# What does a STAS/SEC14 domain want from a nanobody?

The target is a STAS/SEC14 domain-containing protein, and the binder is a nanobody.

Target sequence: MNLNPPHNLPSNFKLEKVLETNIGIIYFYGNIVVVEAKEGTTVSHKSGFSTLLQGLAYLGTKPWVYIAHRVQSYSVKPTDYKYLNKVTTLKAMVVVAYSDIARSNAELESKFCKKPFAVFDDLTLAAIWGKQFIK

Starting nanobody, with residues numbered sequentially along the chain: QVKLEESGGGLVQAGRSLRLSCAASEHTVSLYPGGWFRQAPGKERESVAVIDESGSFTSYADSVKGRFTISRDNAKKTLYLQMNSLKPEDTAVYYCAAVYRRGIYNSSWGQGTQVTVSS

Computed backbone of the complex, before any changes:
């Protein structure tokens, strides 16, 4: 029986919860949180705050990793990373993107994030890298 | 920028073993966390074996558990994949991939090495 996992992650990353939200779909592989925003969305504090609260309510006090899995084209307001920087349970940030331009944009975003930050082109590498921060 | 180089692929009979190696072109770059991935014709690339920075966490595809072992040599900055009891369905191009840090964390991939397992 599958919980409809859309990702080809190693089996030890078990999909435990899915949230469908105004900004997109949030997949909880335990404390590894994969966020897939909708095409054309601007992800910002304004648009994402209620989603963040729902995620934090589910995670409780557990440390977690935010993987922005950029399968769709959307905008990010980089100065709003200041709000994520204040989330003490958030231990690392990863952007997974599949074009050189998208990865370069993520590198510019990283200047606004005070958490360990990675930009990859593979979701399994992101999950494995992120996992080492949630111990 | 940073390039990874695989070696150790080839043609081998079913039941035999191969050992793949992966090293960075630049000796100053760490290769962990990292892993081995494969892609057979007509299939999506899949993770085969991954290892974290400490070596305490490893994960394997179900199809290779008990037969393949990922390891590393910190002194040589090399990732290995020991592939025992090879089967024809293990035939694929094998890629190593690794995380490195240059400012933020990035990833790099090898060009791939062909493994062909004949019955």
């Amino acid at each position: 029986m599958n919980l409809n996992p859309p990702h080809n992650l190693p089996s030890n990353f078990k999909l435990e919860k899915v949230l469908e939200t105004n900004i997109g779909i949030i997949y909880f592989y335990g404390n590894i949180v994969v966020v897939e925003a909708k095409e054309g969305t601007t992800v910002s504090h304004k648009s994402g705050f209620s989603t963040l609260l729902q995620g934090l309510a589910y995670l409780g006090t557990k440390p977690w990793v935010y993987i922005a899995h950029r399968v769709q084209s959307y905008s990010v307001k980089p100065t709003d990373y200041k709000y994520l920087n204040k989330v003490t349970t958030l231990k690392a940030m990863v952007v997974v993107a599949y074009s050189d331009i998208a990865r370069s944009n993520a590198e510019l975003e990283s200047k606004f994030c005070k958490k360990p930050f990675a930009v990859f082109d593979d979701l399994t590498l992101a999950a494995i890298w992120g996992k080492q921060f949630i111990k | 920028q940073v390039k990874l180089e695989e070696s150790g692929g080839g043609l081998v009979q079913a039941g035999r073993s191969l050992r793949l190696s992966c090293a960075a072109s630049e000796h100053t770059v760490s290769l962990y966390p990292g892993g081995w991935f494969r892609q057979a014709p007509g299939k999506e690339r899949e993770s085969v074996a991954v290892i974290d920075e400490s070596g305490s966490f490893t994960s394997y595809a179900d199809s290779v558990k008990g037969r393949f072992t990922i390891s590393r040599d910190n002194a040589k900055k090399t990732l290995y994949l020991q592939m025992n009891s090879l089967k024809p369905e293990d035939t694929a191009v094998y890629y190593c991939a690794a995380v490195y840090r240059r400012g933020i964390y990035n990833s790099s991939w090898g060009q791939g090495t062909q493994v062909t397992v004949s019955s």

Every structure described here, and every verdict of better, worse or unchanged, is a computer prediction and not a laboratory measurement.

## CDR2 and the tip of CDR3: positions 52 and 105

**Round 1**

Q: The starting design is the first reference. Its D52, in CDR2, only grazes the target's Q132. What happens if the acid becomes a base, D52K?

A: The change ranks worse, so the starting design remains the reference. K52 finds no lasting contact of its own, and the neighbourhood loosens: the binder's F57 no longer rests on the target's K131, and S59 loses its hydrogen bond to N12. A likely reason is charge, since a lysine here brings a positive group towards a part of the target that already carries K131.

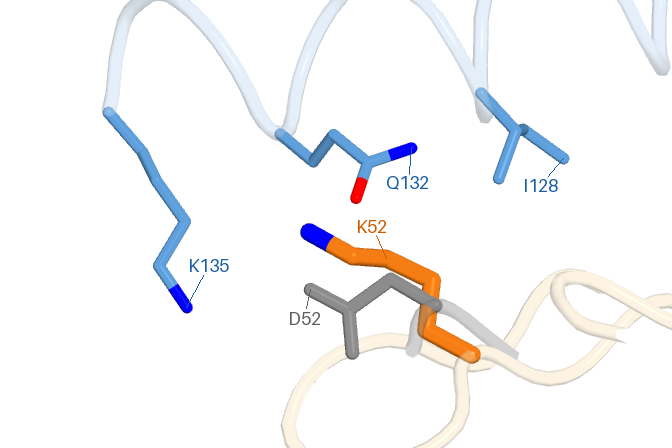
Close-up of D52K, with the old side chain in gray, the new one in orange and the target's I128, Q132 and K135 in blue. Throughout, dashed lines are the polar contacts of just the one model drawn; the text counts only contacts that most of the models share.

**Round 2**

Q: Y105, in CDR3, pairs backbone to backbone with the target's F117 and V119, while its ring lies against A118, F120 and W129. What does a larger aromatic do there, Y105W?

A: It ranks better, and the design with W105 becomes the reference. The backbone pairing survives, as do the contacts with A118, F120 and W129, and the side chain now also reaches P116 and F133. The gain probably comes from tryptophan's larger aromatic surface, which suits a patch made mostly of nonpolar and aromatic residues.

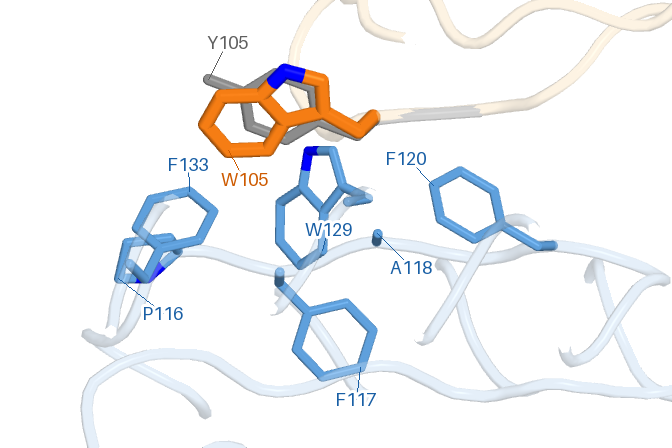
Close-up of Y105W beside the target's P116, F117, A118, F120, W129 and F133.

**Round 3**

Q: Back to position 52, where the aspartate now lightly brushes the target's I128. Does arginine, longer than lysine, fare any differently as D52R?

A: It ranks far worse, and the reference stays as it is. R52 does gain a contact, lying against I128, but F57 again lets go of K131 and W105 gives up P116. As with lysine, the positive charge near K131 is a plausible culprit, and the new contact does not make up for it.

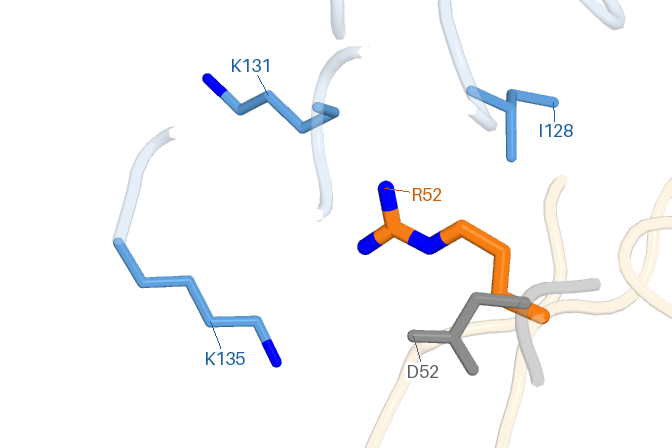
Close-up of D52R, with the target's I128, K131 and K135.

## CDR1 and the far edge of CDR2: positions 33, 56 and 59

**Round 4**

Q: P33, in CDR1, sits against the target's I128 and W129. Can a flexible nonpolar side chain take its place, P33L?

A: It ranks about the same, so the change is not carried forward. L33 touches the same two residues, as might be expected when one nonpolar side chain replaces another. Around it, contacts are traded: the binder's Y32 picks up W129 and Q132, and D62 gains a hydrogen bond to S11, while F57 leaves N12 and K131 and S59 loses its hydrogen bond to N12.

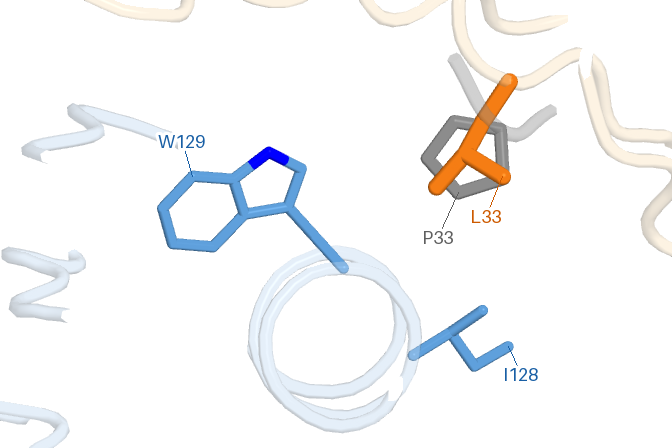
Close-up of P33L against the target's I128 and W129.

**Round 5**

Q: S56, in CDR2, has no lasting contact with the target. Does one extra methyl group matter, S56T?

A: The ranking is essentially unchanged, and the reference stands. T56 makes no steady contact either, so a neutral result is unsurprising. The one difference is a new hydrogen bond between the binder's K65 and the target's S11, which brings no visible benefit.

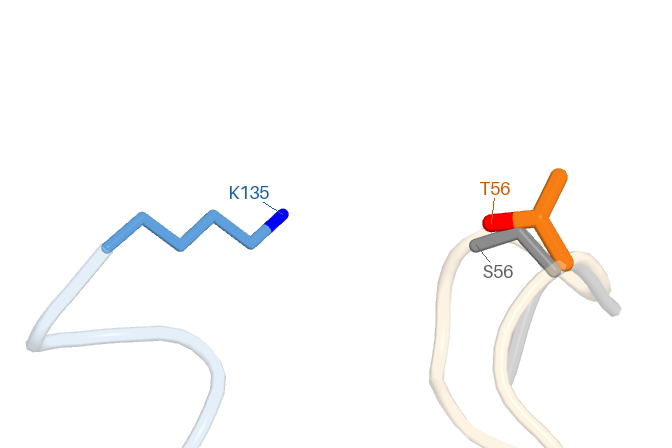
Close-up of S56T, with the target's K135 nearby.

**Round 6**

Q: S59, late in CDR2, rests on the target's P10 and hydrogen-bonds to N12. What if it is swapped for a larger, nonpolar residue, S59L?

A: This ranks far worse, and the reference is kept. On paper L59 looks busy, touching P10, N12 and F13, and D62 gains a hydrogen bond to S11. Against that, the serine's hydrogen bond is gone and F57 no longer touches N12. Those losses may contribute, but the contacts do not account for so large a drop.

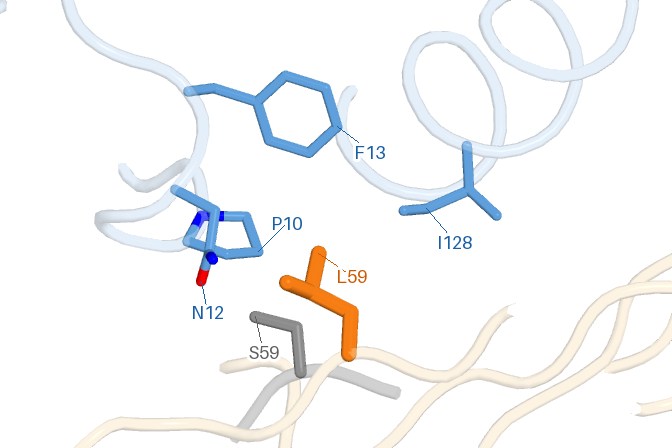
Close-up of S59L among the target's P10, N12, F13 and I128.

## The centre of CDR2, with CDR3 position 107

**Round 7**

Q: V50 lies against the target's I128, and F57 covers N12, F13, I128 and K131. Both are in CDR2. What do two modest changes do together, V50I and F57Y?

A: The pair ranks far worse, and the reference does not move. I50 keeps I128 and adds T124. Y57 keeps I128 and forms a hydrogen bond to N12, but gives up F13 and K131. Tyrosine's added polar group may be unwelcome where phenylalanine made broad contact, though nothing here separates its effect from that of I50.

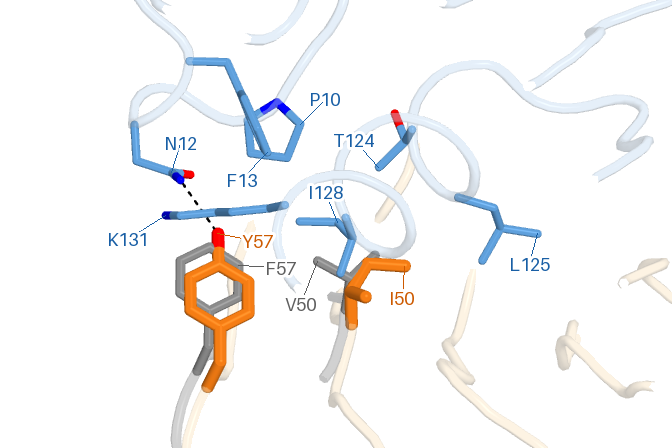
Close-up of V50I and F57Y, with the target's P10, N12, F13, T124, L125, I128 and K131.

**Round 8**

Q: S107, in CDR3, touches the target's F120 and hydrogen-bonds to D121. What follows from making it very large while also replacing the ring at 57, F57M with S107W?

A: The design ranks far worse and is dropped. The model cannot settle on a dependable placement for either new side chain, so there are no contacts to interpret. Tryptophan is much bulkier than serine and may simply not fit, but the blame cannot be divided between the two changes.

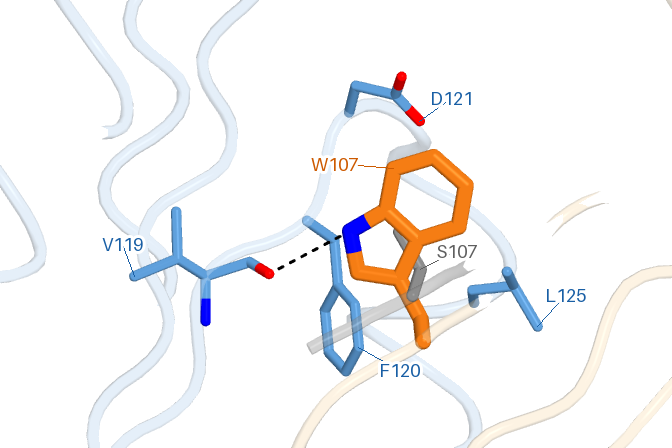
Close-up of S107W near the target's V119, F120, D121 and L125.

**Round 9**

Q: Now position 57 alone. What if the phenylalanine gives way to a small acid, F57D?

A: It ranks worse, and F57 stays in the reference. D57 has no steady contact, so all four of the phenylalanine's partners, N12, F13, I128 and K131, are lost at this position. The binder's E53 moves onto Q132, which is little compensation. A small charged side chain is probably a poor stand-in for a large nonpolar one here, even with K131 close by.

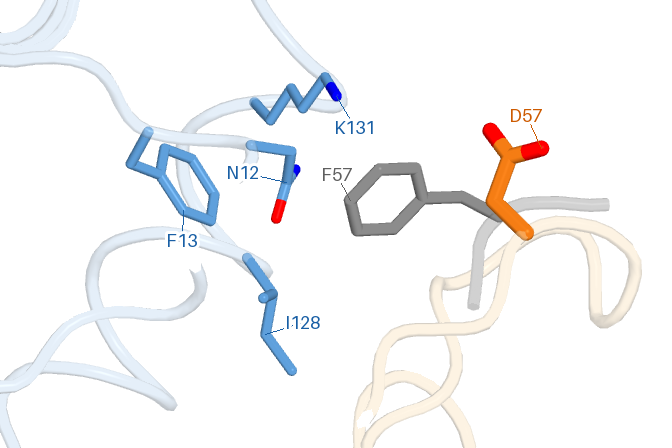
Close-up of F57D, with the target's N12, F13, I128 and K131.

## Back to CDR1, then along CDR3: positions 33, 51, 106 and 107

**Round 10**

Q: Leucine at position 33 made little difference. Does an aromatic residue do more, P33Y?

A: It ranks far worse, so P33 remains. The model gives no trustworthy placement for Y33, which leaves its contacts unknown. Size is a reasonable suspect: tyrosine is bulkier than either proline or leucine, and this spot against I128 and W129 may not have room for it.

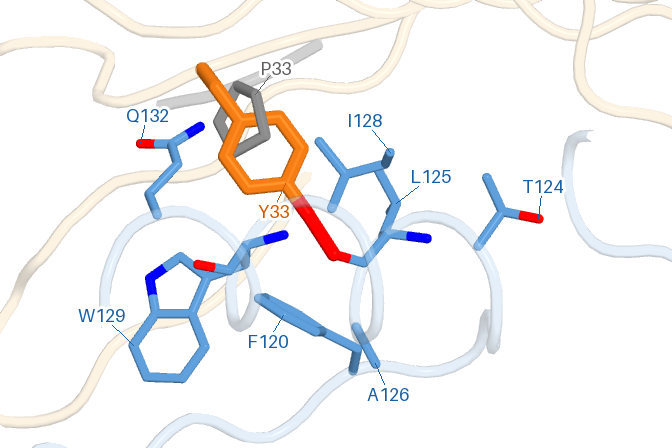
Close-up of P33Y, with the target's F120, T124, L125, A126, I128, W129 and Q132.

**Round 11**

Q: S107 sits beside the acidic D121, which seems to invite a positive charge. What does S107K do when paired with I51L, a subtle swap in CDR2?

A: The pair ranks far worse, and the reference holds. K107 does form a salt bridge with D121 and lies against F120 and L125. L51 has no steady contact, where I51 had only grazed I128, and the binder's F37 loses T124. The contacts do not explain the result, and the two changes cannot be told apart.

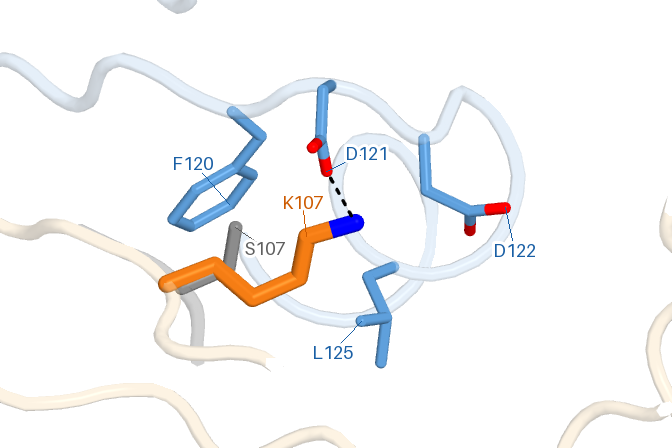
Close-up of S107K with the target's F120, D121, D122 and L125.

**Round 12**

Q: N106, next door in CDR3, only skims the target's E107, V119 and F120. What does a long, positively charged side chain do there, N106R?

A: It ranks better, and the design with W105 and R106 becomes the reference. R106 forms a salt bridge with E107, while P33 loses its contact with I128. Opposite charges offer a simple explanation: an acid that was barely touched now has a partner.

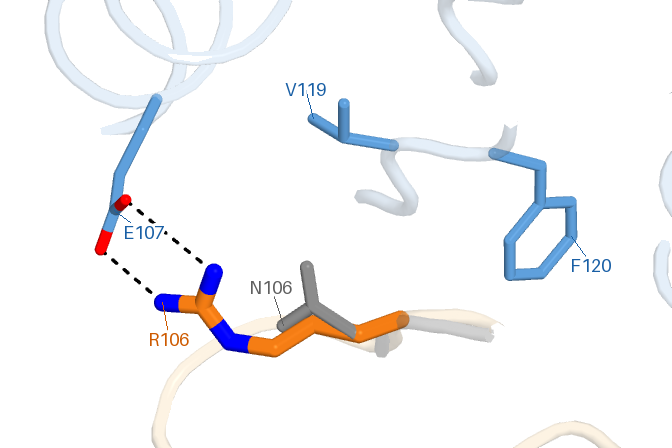
Close-up of N106R, with the target's E107, V119 and F120.

## The CDR1 and CDR2 floor, and CDR3 again

**Round 13**

Q: G34, in CDR1, just brushes the target's L125, and V50 lies on I128. What if both positions turn polar, G34D with V50S?

A: The pair ranks worse, and the reference is unchanged. S50 still touches I128, but D34 makes no steady contact. Elsewhere, F37 leaves D122, F57 leaves N12 and S59 loses its hydrogen bond to N12, against gains from D62 to S11 and from W105 to F117. Polar groups facing nonpolar L125 and I128 are a plausible cost, though which change matters more is unknown.

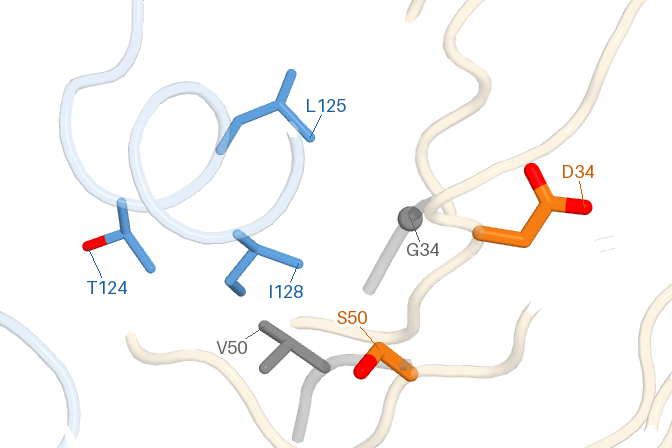
Close-up of G34D and V50S, with the target's T124, L125 and I128.

**Round 14**

Q: How much does the arginine at 106 contribute? One way to ask is to replace it with a small, uncharged residue, R106S.

A: The design ranks worse, so R106 stays. S106 only grazes V119 and F120, and the salt bridge with E107 disappears. This fits the previous change at this position: the charge pairing probably helps, and a short neutral side chain cannot supply it.

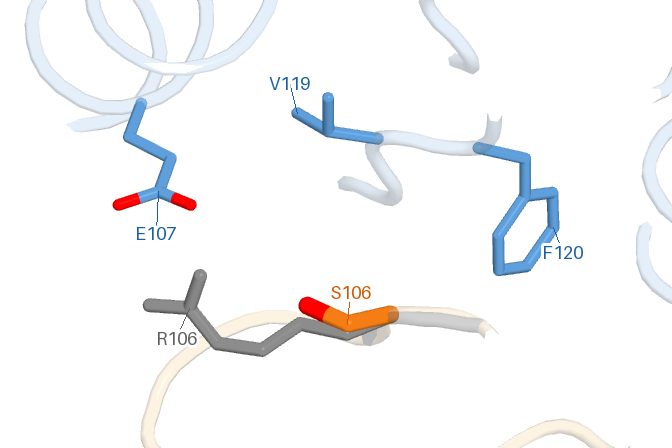
Close-up of R106S near the target's E107, V119 and F120.

**Round 15**

Q: In the current reference, E53 barely meets the target's Q132 and F57 touches only N12. What comes of shortening the acid and removing the ring, E53D with F57I?

A: It ranks about the same and is not adopted. D53 lies on Q132 and forms a salt bridge with K135, while I57 has no steady contact. P33 regains I128 and R45 hydrogen-bonds to the backbone of D121, but S59 loses N12. Gains and losses may cancel out, and the pair does not show what either change does alone.

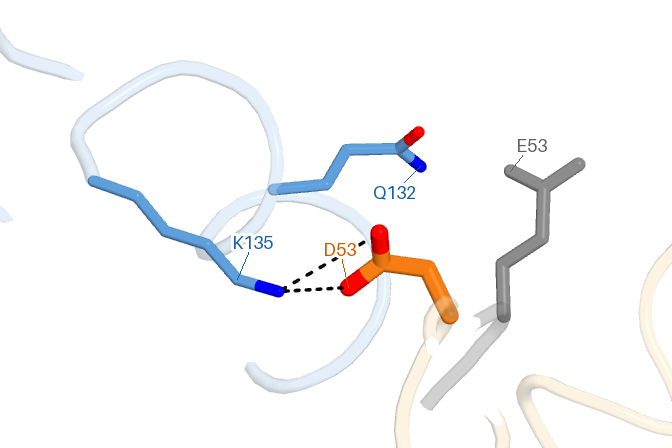
Close-up of E53D, with the target's Q132 and K135.

**Round 16**

Q: T58, in CDR2, has no steady contact, and S107 still touches F120 and hydrogen-bonds to D121. What happens if both become branched and nonpolar, T58I with S107V?

A: The pair ranks better and becomes the reference. V107 gives up the hydrogen bond but lies on both F120 and L125, while I58 only grazes N12. P33 now reaches L125 and I128, and R45 bonds to the backbone of D121. In exchange, F37 loses T124, S59 loses its bond to N12 and A97 loses L125. Valine's nonpolar surface seems a good match for F120 and L125, but the improvement belongs to the pair.

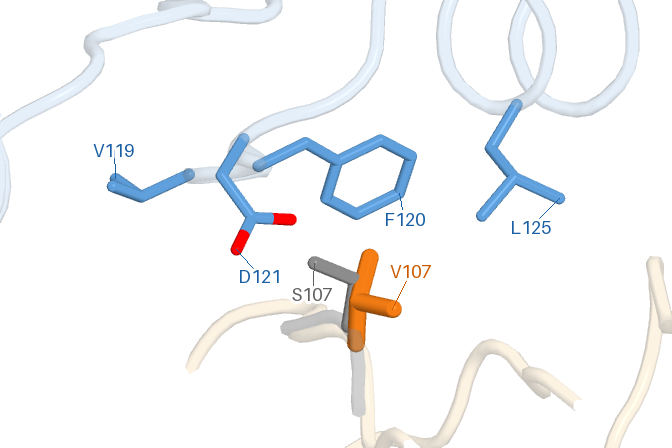
Close-up of S107V, with the target's V119, F120, D121 and L125.

## The final design

The last reference is also the best design overall. It carries Y105W, N106R, T58I and S107V, and is predicted to rank far better than the start, with a confidently modelled interface.

Final nanobody: QVKLEESGGGLVQAGRSLRLSCAASEHTVSLYPGGWFRQAPGKERESVAVIDESGSFISYADSVKGRFTISRDNAKKTLYLQMNSLKPEDTAVYYCAAVYRRGIWRVSWGQGTQVTVSS

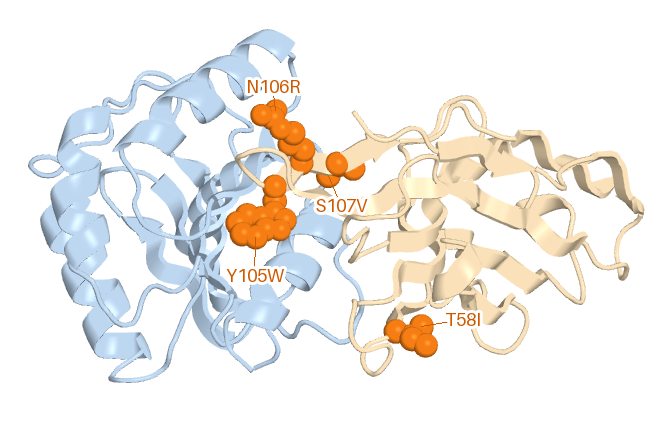
The whole final complex, with the target in pale blue, the binder in pale orange and the side chains that differ from the start as orange spheres.

## What this target wants from a binder

The predictions favor a largely nonpolar interface with a few well-placed charges. CDR3 carries much of it. Position 105 does best with a broad aromatic: tryptophan keeps the backbone pairing with F117 and V119 and covers more of the surface from P116 to F133. Position 106 favors a positive charge to meet E107, a point supported by changes in both directions. At 107, a compact nonpolar residue looks promising against F120 and L125, while tryptophan and lysine did badly, though all three were tried only alongside other changes. V99 and I104 add nonpolar contacts but were never varied.

In CDR1, position 33 accepts proline or leucine against I128 and W129, but not tyrosine. In CDR2, position 57 favors a nonpolar side chain over aspartate. Isoleucine was tolerated there together with E53D, and the poor results with tyrosine and methionine also came in pairs. Valine at 50 is a sensible default, since both alternatives came in pairs that ranked lower. Position 59 is better left as serine than made leucine, for reasons the contacts only partly show.

The clearest thing to avoid is a positive charge at position 52, near K131. More generally, a new contact is no guarantee of a better ranking: R52, L59 and K107 all gained contacts in designs that fell far behind. Charge helps where it meets an unpaired opposite, as at E107, and bulk helps where there is room for it, as at 105.